# Side-chain changes in a minibinder against protein RnfH

The target was protein RnfH, or the portion of it with this sequence: MNELIEIEVVYGRPDKQVLLSLSVPVGSTLEDCIKLSGITTHFPEIIPSEAMVGIFSRADKLSSIVKAGDRIEIYRPLTADPKEMRKLRAAKMSKK

The site comprised a strand surface bearing Val10, Gln17 and Leu19, loops bearing Pro14, Met52, Ser57 to Ala59 and Tyr75 to Leu78, and a helix bearing Met85 and Arg89.

The starting design was a helical minibinder of 63 residues: DERREREVAYIQLVRRVARRLIRRARARGITISDEVWVLAFAYAQEYVDTGDDDAADEFEALL

This is the structural model for those sequences.
Amino acid sequence: MNELIEIEVVYGRPDKQVLLSLSVPVGSTLEDCIKLSGITTHFPEIIPSEAMVGIFSRADKLSSIVKAGDRIEIYRPLTADPKEMRKLRAAKMSKK
Amino acid sequence: DERREREVAYIQLVRRVARRLIRRARARGITISDEVWVLAFAYAQEYVDTGDDDAADEFEALL
């Protein structure tokens, strides 16, 4: 019986990007994979239990089970207030 | 609900921007390695987060 599968975990900012490959038990969740990968040592802002995640650029749940060959995409945390982001973008763009 | 909907919308927008960045790189003859893909992924998020129109040019300058 094969109890392990190969998956990847990826996260990045313009200044630093990390893609990790690891073997995880069959039945592992997305959250399990993020924890096991060690990507939080590269990016402390990642909180595995709350991360916004996707596979193949589609949103997924942390409770979902990974399959062999999956690349787990960790997205940056949403800002607390989308109106604040629009204000910051508008102010930045309106500078002369 | 609203948070989930915002997360889905964010990911879809990042996907669209990343695909555009990759398409532009291919048009320049760039091979889309894992390194190029991850870079495009990071810059797409920067563009969505900040609205910095220069993000695409910055990405291409690194290739």
């Amino acid at each position: 019986m094969n109890e392990l599968i190969e998956i990847e975990v990826v996260y990045g900012r313009p200044d630093k990007q990390v893609l990790l490959s690891l073997s995880v038990p069959v039945g592992s969740t997305l959250e399990d994979c993020i924890k096991l990968s060690g990507i939080t040592t590269h990016f402390p802002e990642i909180i595995p239990s709350e991360a916004m995640v996707g596979i193949f650029s589609r949103a997924d749940k942390l409770s979902s089970i990974v399959k062999a060959g999956d690349r787990i995409e960790i997205y940056r945390p949403l800002t607390a207030d989308p109106k604040e982001m629009r204000k910051l973008r508008a102010a930045k763009m309106s500078k002369k | 609900d609203e948070r989930r909907e915002r997360e889905v919308a964010y990911i879809q927008l990042v996907r669209r921007v990343a695909r555009r960045l990759i398409r532009r790189a291919r048009a320049r003859g760039i091979t889309i390695s894992d390194e190029v893909w991850v870079l495009a992924f990071a810059y797409a998020q920067e563009y969505v987060d900040t609205g910095d129109d220069d993000a695409a040019d910055e990405f291409e300058a690194l290739l």

All structures and binding outcomes were computational estimates, and none was measured. Each round changed the binder and was compared with the baseline, the best design up to that point.

## Round 1: arginine 15 to glycine, glutamate 46 to valine, aspartate 49 to glutamine

Binder Arg15 lay against target Ser57, near the like-charged Arg58. Binder Glu46 and Asp49 formed salt bridges with target Arg76, and the former also touched target Pro14. After these changes, predicted affinity was higher, and the variant became the baseline.

Val46 kept the proline contact, Gly15 and Gln49 only grazed the target, and both salt bridges disappeared. Binder Val8 now reached target Ala59. Relief of charge repulsion may have helped, although no change was isolated.

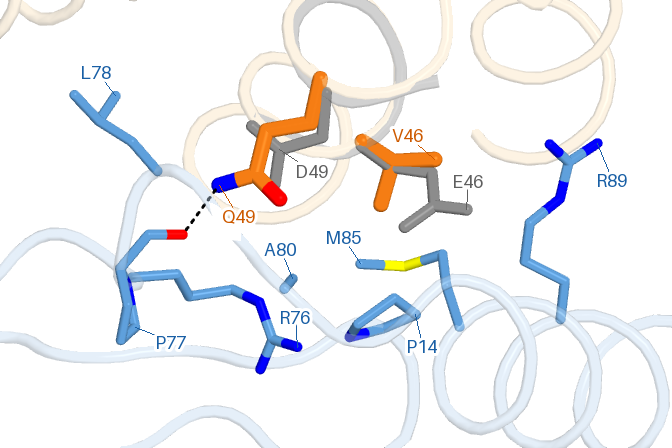
Aspartate 49 to glutamine and glutamate 46 to valine near target Pro14 and Arg76, with old side chains gray, new ones orange and target residues blue. Each close-up shows one of several predicted models, with close polar atoms joined by dashes; the text goes by what most predictions agree on, which may be fewer bonds.

## Round 2: tyrosine 10 to phenylalanine, glycine 15 to aspartate, leucine 39 to tyrosine

Binder Tyr10 rested against target Met52, Tyr75 and Leu78, while Gly15 grazed target Ser57 and Leu39 touched target Gln17. The combination gave a worse predicted binder and was dropped.

Phe10 and Tyr39 kept those partners and Asp15 hydrogen-bonded to the serine, but binder Val38 lost target Leu19. The responsible change was unclear.

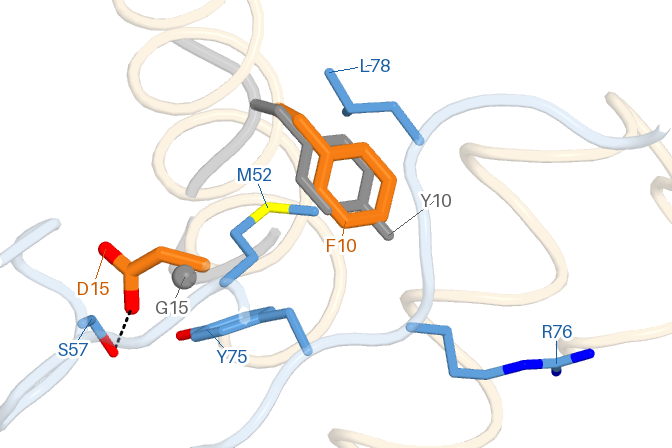
Tyrosine 10 to phenylalanine and glycine 15 to aspartate near target Met52, Ser57 and Tyr75.

## Round 3: leucine 39 to arginine

Leu39, in the binder's second helix, touched target Gln17. With arginine present, modelled binding appeared unaffected, and the baseline stood. Arg39 kept that contact, suggesting a tolerant position, although binder Val38 lost target Val10.

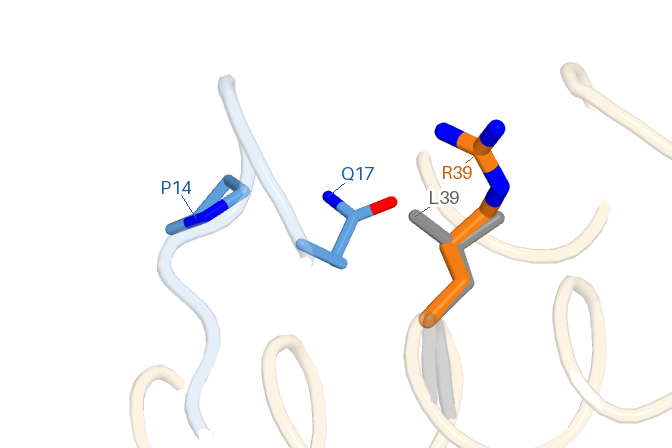
Leucine 39 to arginine beside target Pro14 and Gln17.

## Round 4: arginine 3 to tyrosine

Arg3, in the binder's first helix, had no persistent target contact. After the change, predicted affinity was about the same, and arginine was retained. Tyr3 also found no partner, consistent with a position outside the interface.

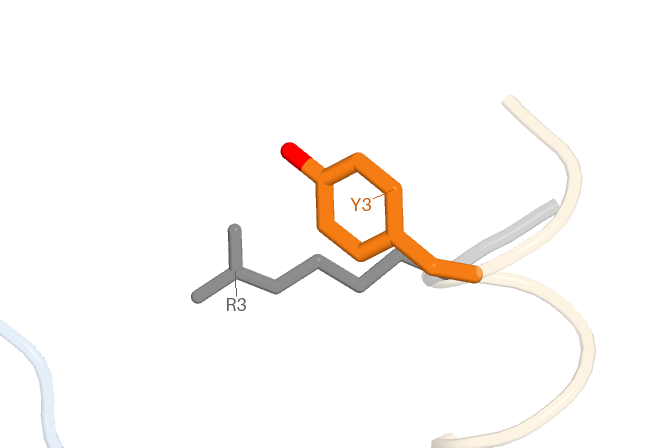
Arginine 3 to tyrosine, with no target residue close enough to show.

## Round 5: isoleucine 11 to leucine, threonine 50 to glutamate

Binder Ile11 nestled among target Met52, Ser57, Arg58, Ala59 and Tyr75, while Thr50 brushed target Met85 and Arg89. The pair made a worse predicted binder and was discarded.

Leu11 lost target Ser57 and Arg58. Glu50 formed a salt bridge with target Arg76, and binder Gln49 gained contacts with that arginine's backbone and target Leu78. Isoleucine's branching may have fitted the loop better, though neither change was tested alone.

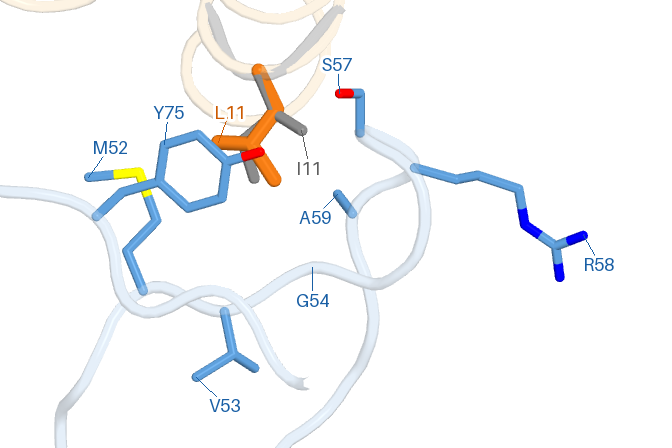
Isoleucine 11 to leucine among target Met52, Ser57, Arg58, Ala59 and Tyr75.

## Round 6: tyrosine 10 to tryptophan

Tyr10, in the binder's first helix, contacted target Met52, Tyr75 and Leu78. With tryptophan present, modelled binding appeared diminished, so tyrosine stayed. Trp10 lost target Tyr75, suggesting that the larger ring fitted this hydrophobic patch poorly.

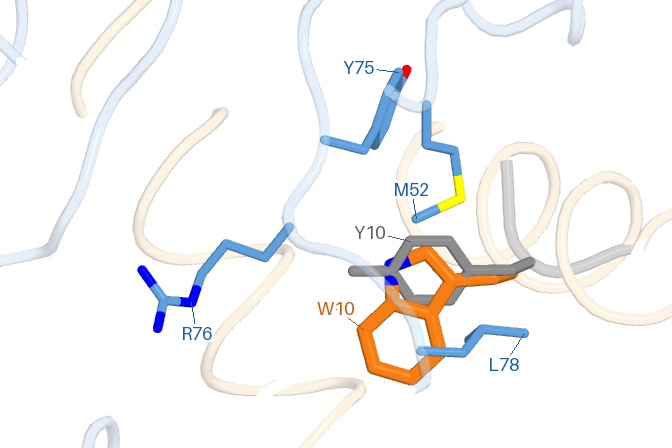
Tyrosine 10 to tryptophan against target Met52, Tyr75 and Leu78.

## Round 7: glutamine 49 to alanine

Binder Gln49 lightly touched target Arg76, Pro77, Leu78 and Met85. After the change, computed affinity was essentially the same, and the baseline stood. Ala49 made no lasting contact, implying that those glancing interactions contributed little.

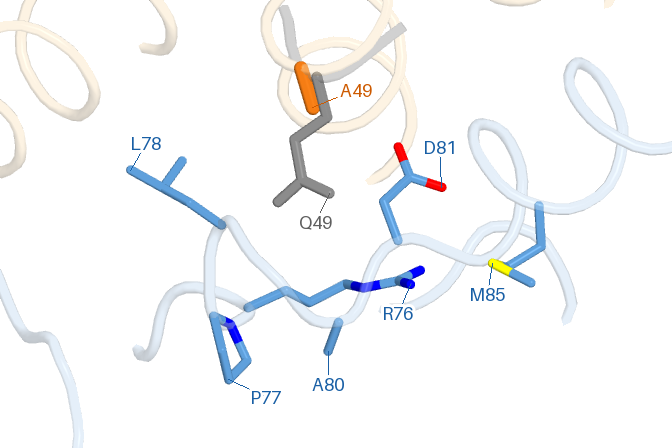
Glutamine 49 to alanine near target Arg76, Pro77, Leu78 and Met85.

## Round 8: glycine 15 to threonine

Binder Gly15 scarcely reached target Ser57. Threonine gave a worse predicted binder and was not kept.

Thr15 pressed against the serine, while binder Ile11 lost target Arg58. A side chain here may have hindered seating against this loop, consistent with the arginine and aspartate variants.

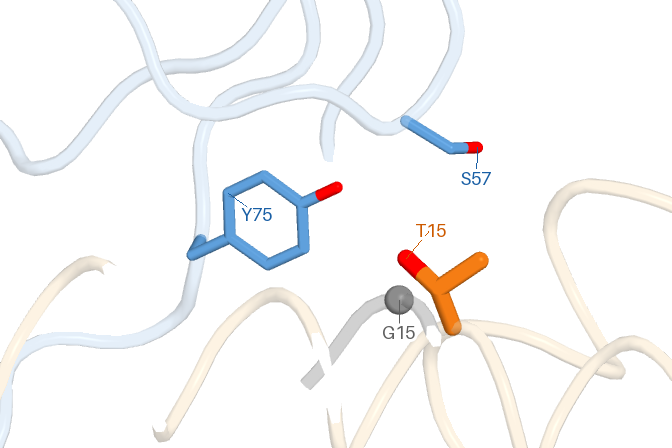
Glycine 15 to threonine near target Ser57 and Tyr75.

## Round 9: aspartate 1 to serine, phenylalanine 41 to methionine, glutamine 49 to aspartate

Binder Asp1 had no stable partner, Phe41 lay against target Glu73 and Tyr75, and Gln49 skimmed the target's Arg76 loop. With these changes present, modelled binding appeared unaffected, and none was retained.

Ser1 remained free, Met41 kept only target Tyr75, and Asp49 formed a salt bridge with target Arg76. The loss and gain may have cancelled, or both may have been minor.

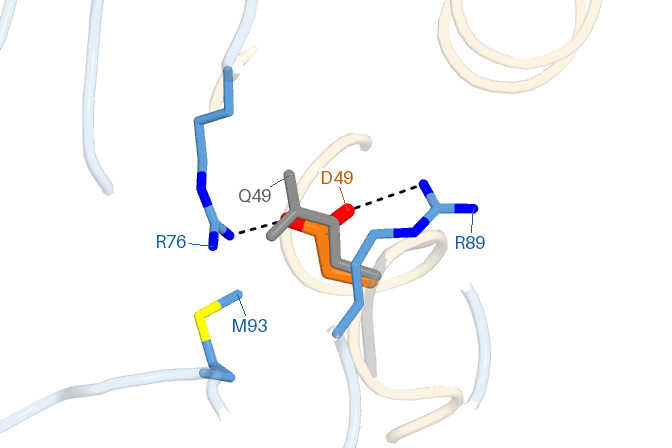
Glutamine 49 to aspartate near target Arg76 and Arg89.

## Round 10: glutamate 7 to leucine, valine 38 to tryptophan, glutamine 49 to leucine

Binder Glu7 touched target Met52, Val38 sat on target Val10, Gln17 and Leu19, and Gln49 grazed the target's Arg76 loop. After these changes, predicted affinity was far lower, and the baseline stood.

The variant could not be placed reliably, so its contacts were unknown. Crowding of the target's strands by tryptophan was a plausible but unisolated cause.

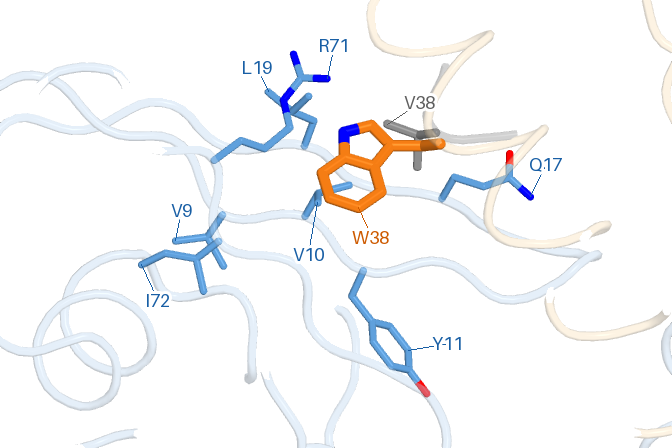
Valine 38 to tryptophan, overlaid on the baseline pose near target Val10, Gln17 and Leu19.

## Round 11: arginine 6 to glycine

Arg6, in the binder's first helix, brushed target Leu78. Glycine brought no appreciable change in predicted binding and was not adopted. The faint contact persisted and binder Leu13 reached target Lys92, so the arginine side chain seemed dispensable.

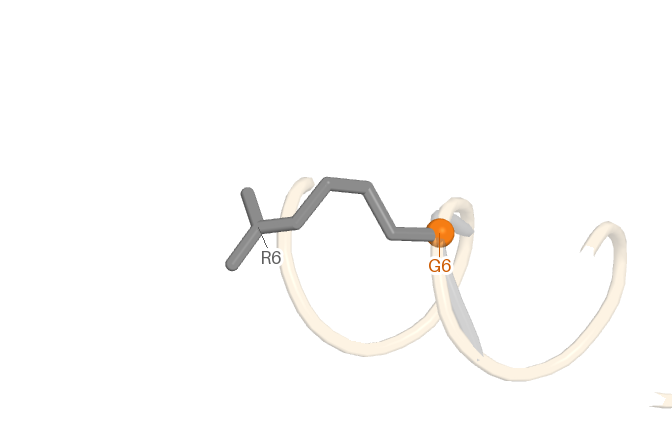
Arginine 6 to glycine, with no target residue close enough to show.

## Round 12: tyrosine 10 to methionine, glutamine 49 to aspartate

Binder Tyr10 covered target Met52, Tyr75 and Leu78, while Gln49 lay loosely by target Arg76. With both changes present, modelled binding appeared diminished, and both were dropped.

Met10 kept the same partners, and Asp49 paired with target Arg76 and touched target Leu78. Since round 9 had tolerated Asp49, losing the rigid aromatic ring was the likelier cost.

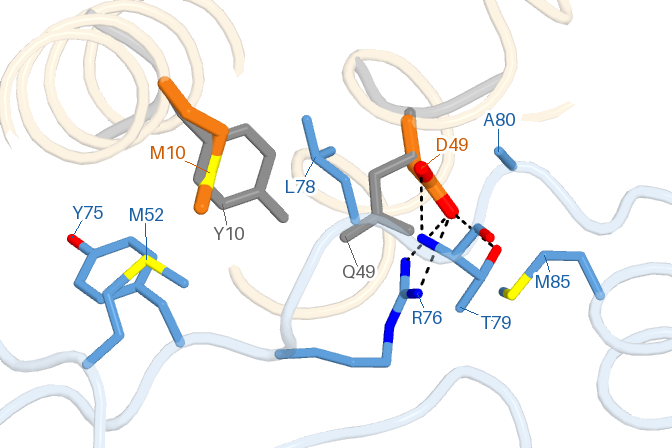
Tyrosine 10 to methionine and glutamine 49 to aspartate near target Met52, Tyr75, Arg76 and Leu78.

## Round 13: glutamate 2 to proline

Glu2, at the start of the binder's first helix, had no persistent target contact. After the change, predicted affinity was higher, and this design became the baseline.

Pro2 had no partner either, so contacts did not explain the gain. Proline often suits a helix's first turn and may have steadied it.

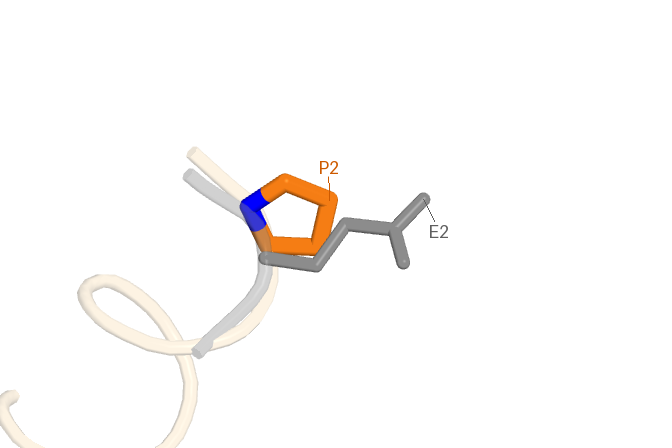
Glutamate 2 to proline, with no target residue close enough to show.

## Round 14: leucine 39 to serine, alanine 42 to serine

Binder Leu39 now only grazed target Gln17, and Ala42 sat against target Gly12 and Arg13. The serines made a worse predicted binder and were discarded.

Contacts were unchanged and offered no explanation. Serine's lower helix propensity, or a hydroxyl in the close fit at position 42, may have been costly.

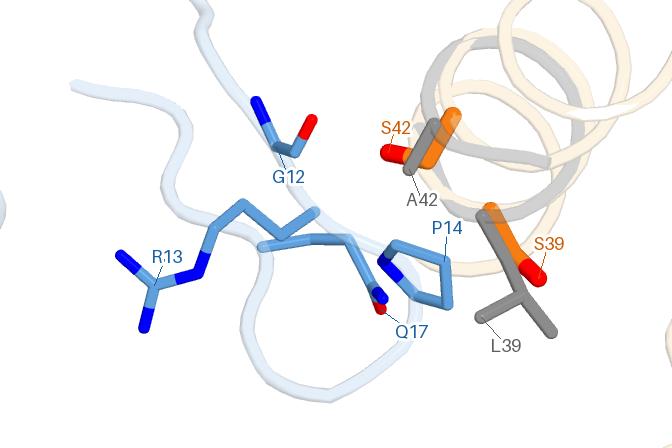
Alanine 42 to serine and leucine 39 to serine near target Gly12, Arg13 and Gln17.

## Round 15: tyrosine 10 to phenylalanine, glutamine 49 to glutamate

Binder Tyr10 contacted target Met52, Tyr75 and Leu78, and Gln49 now hydrogen-bonded to the backbone of target Pro77. With both changes present, modelled binding appeared diminished, and the baseline stood.

Phe10 kept its partners, while Glu49 traded the hydrogen bond for a salt bridge with target Arg76. That trade or the missing tyrosine hydroxyl, also absent in round 2, could have been responsible.

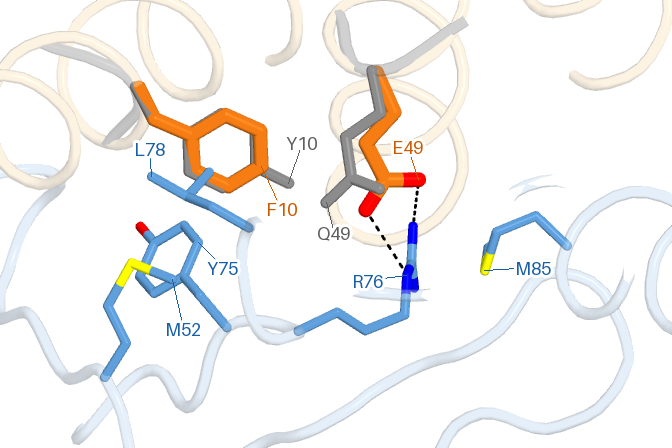
Tyrosine 10 to phenylalanine and glutamine 49 to glutamate near target Met52, Tyr75 and Arg76.

## Round 16: valine 38 to alanine, valine 46 to threonine

In the binder's second helix, Val38 touched target Val10, Gln17 and Leu19, and Val46 touched target Pro14. After these changes, predicted affinity was higher, and both were kept.

Ala38 retained only target Gln17, while Thr46 and the backbone of binder Ala42 hydrogen-bonded to target Arg76. The smaller alanine may have let the helix settle as threonine supplied a polar partner, but their contributions were not separated.

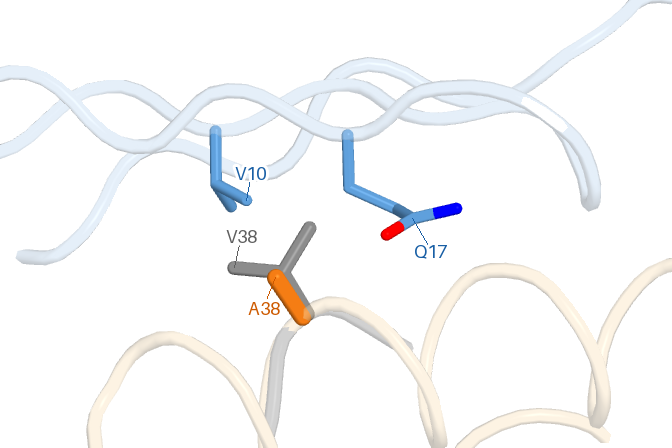
Valine 38 to alanine beside target Val10 and Gln17.

## The combined changes

The best design came from round 16 and carried Pro2, Gly15, Ala38, Thr46 and Gln49. It was predicted to bind far better than the starting design, with a confidently modelled interface.

Its sequence was: DPRREREVAYIQLVGRVARRLIRRARARGITISDEVWALAFAYAQTYVQTGDDDAADEFEALL

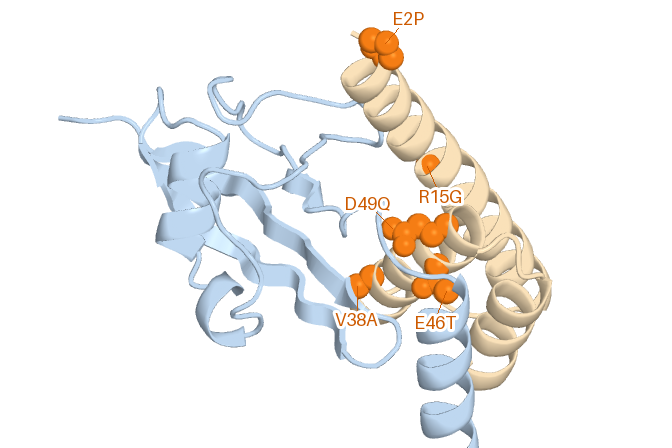
The final complex, with the target pale blue, the binder pale orange and side chains differing from the start as orange spheres.

## What the predictions favored

On the binder's first helix, the predictions favored hydrophobic packing by Tyr10 and Ile11 around target Met52 and Tyr75, with glycine at position 15 and proline at position 2. On the second helix, aromatic Trp37 and Phe41 covered target Val10, alongside small residues at binder positions 38 and 42. Neutral, polar Gln45, Thr46 and Gln49 hydrogen-bonded to target Arg76 and Pro77. Salt bridges joined binder Asp34 to target Arg71, and binder Asp52 and Glu58 to target Arg89, though these acids, like Trp37 and Gln45, were never varied.

The predictions disfavored tryptophan at binder position 10 and threonine at 15, each tested alone. Combinations containing other replacements of Tyr10, leucine at 11, tryptophan at 38 or serine at 42 also fared worse. No variant that added a salt bridge to target Arg76 improved predicted binding, and the favored design met that arginine with hydrogen bonds from uncharged groups.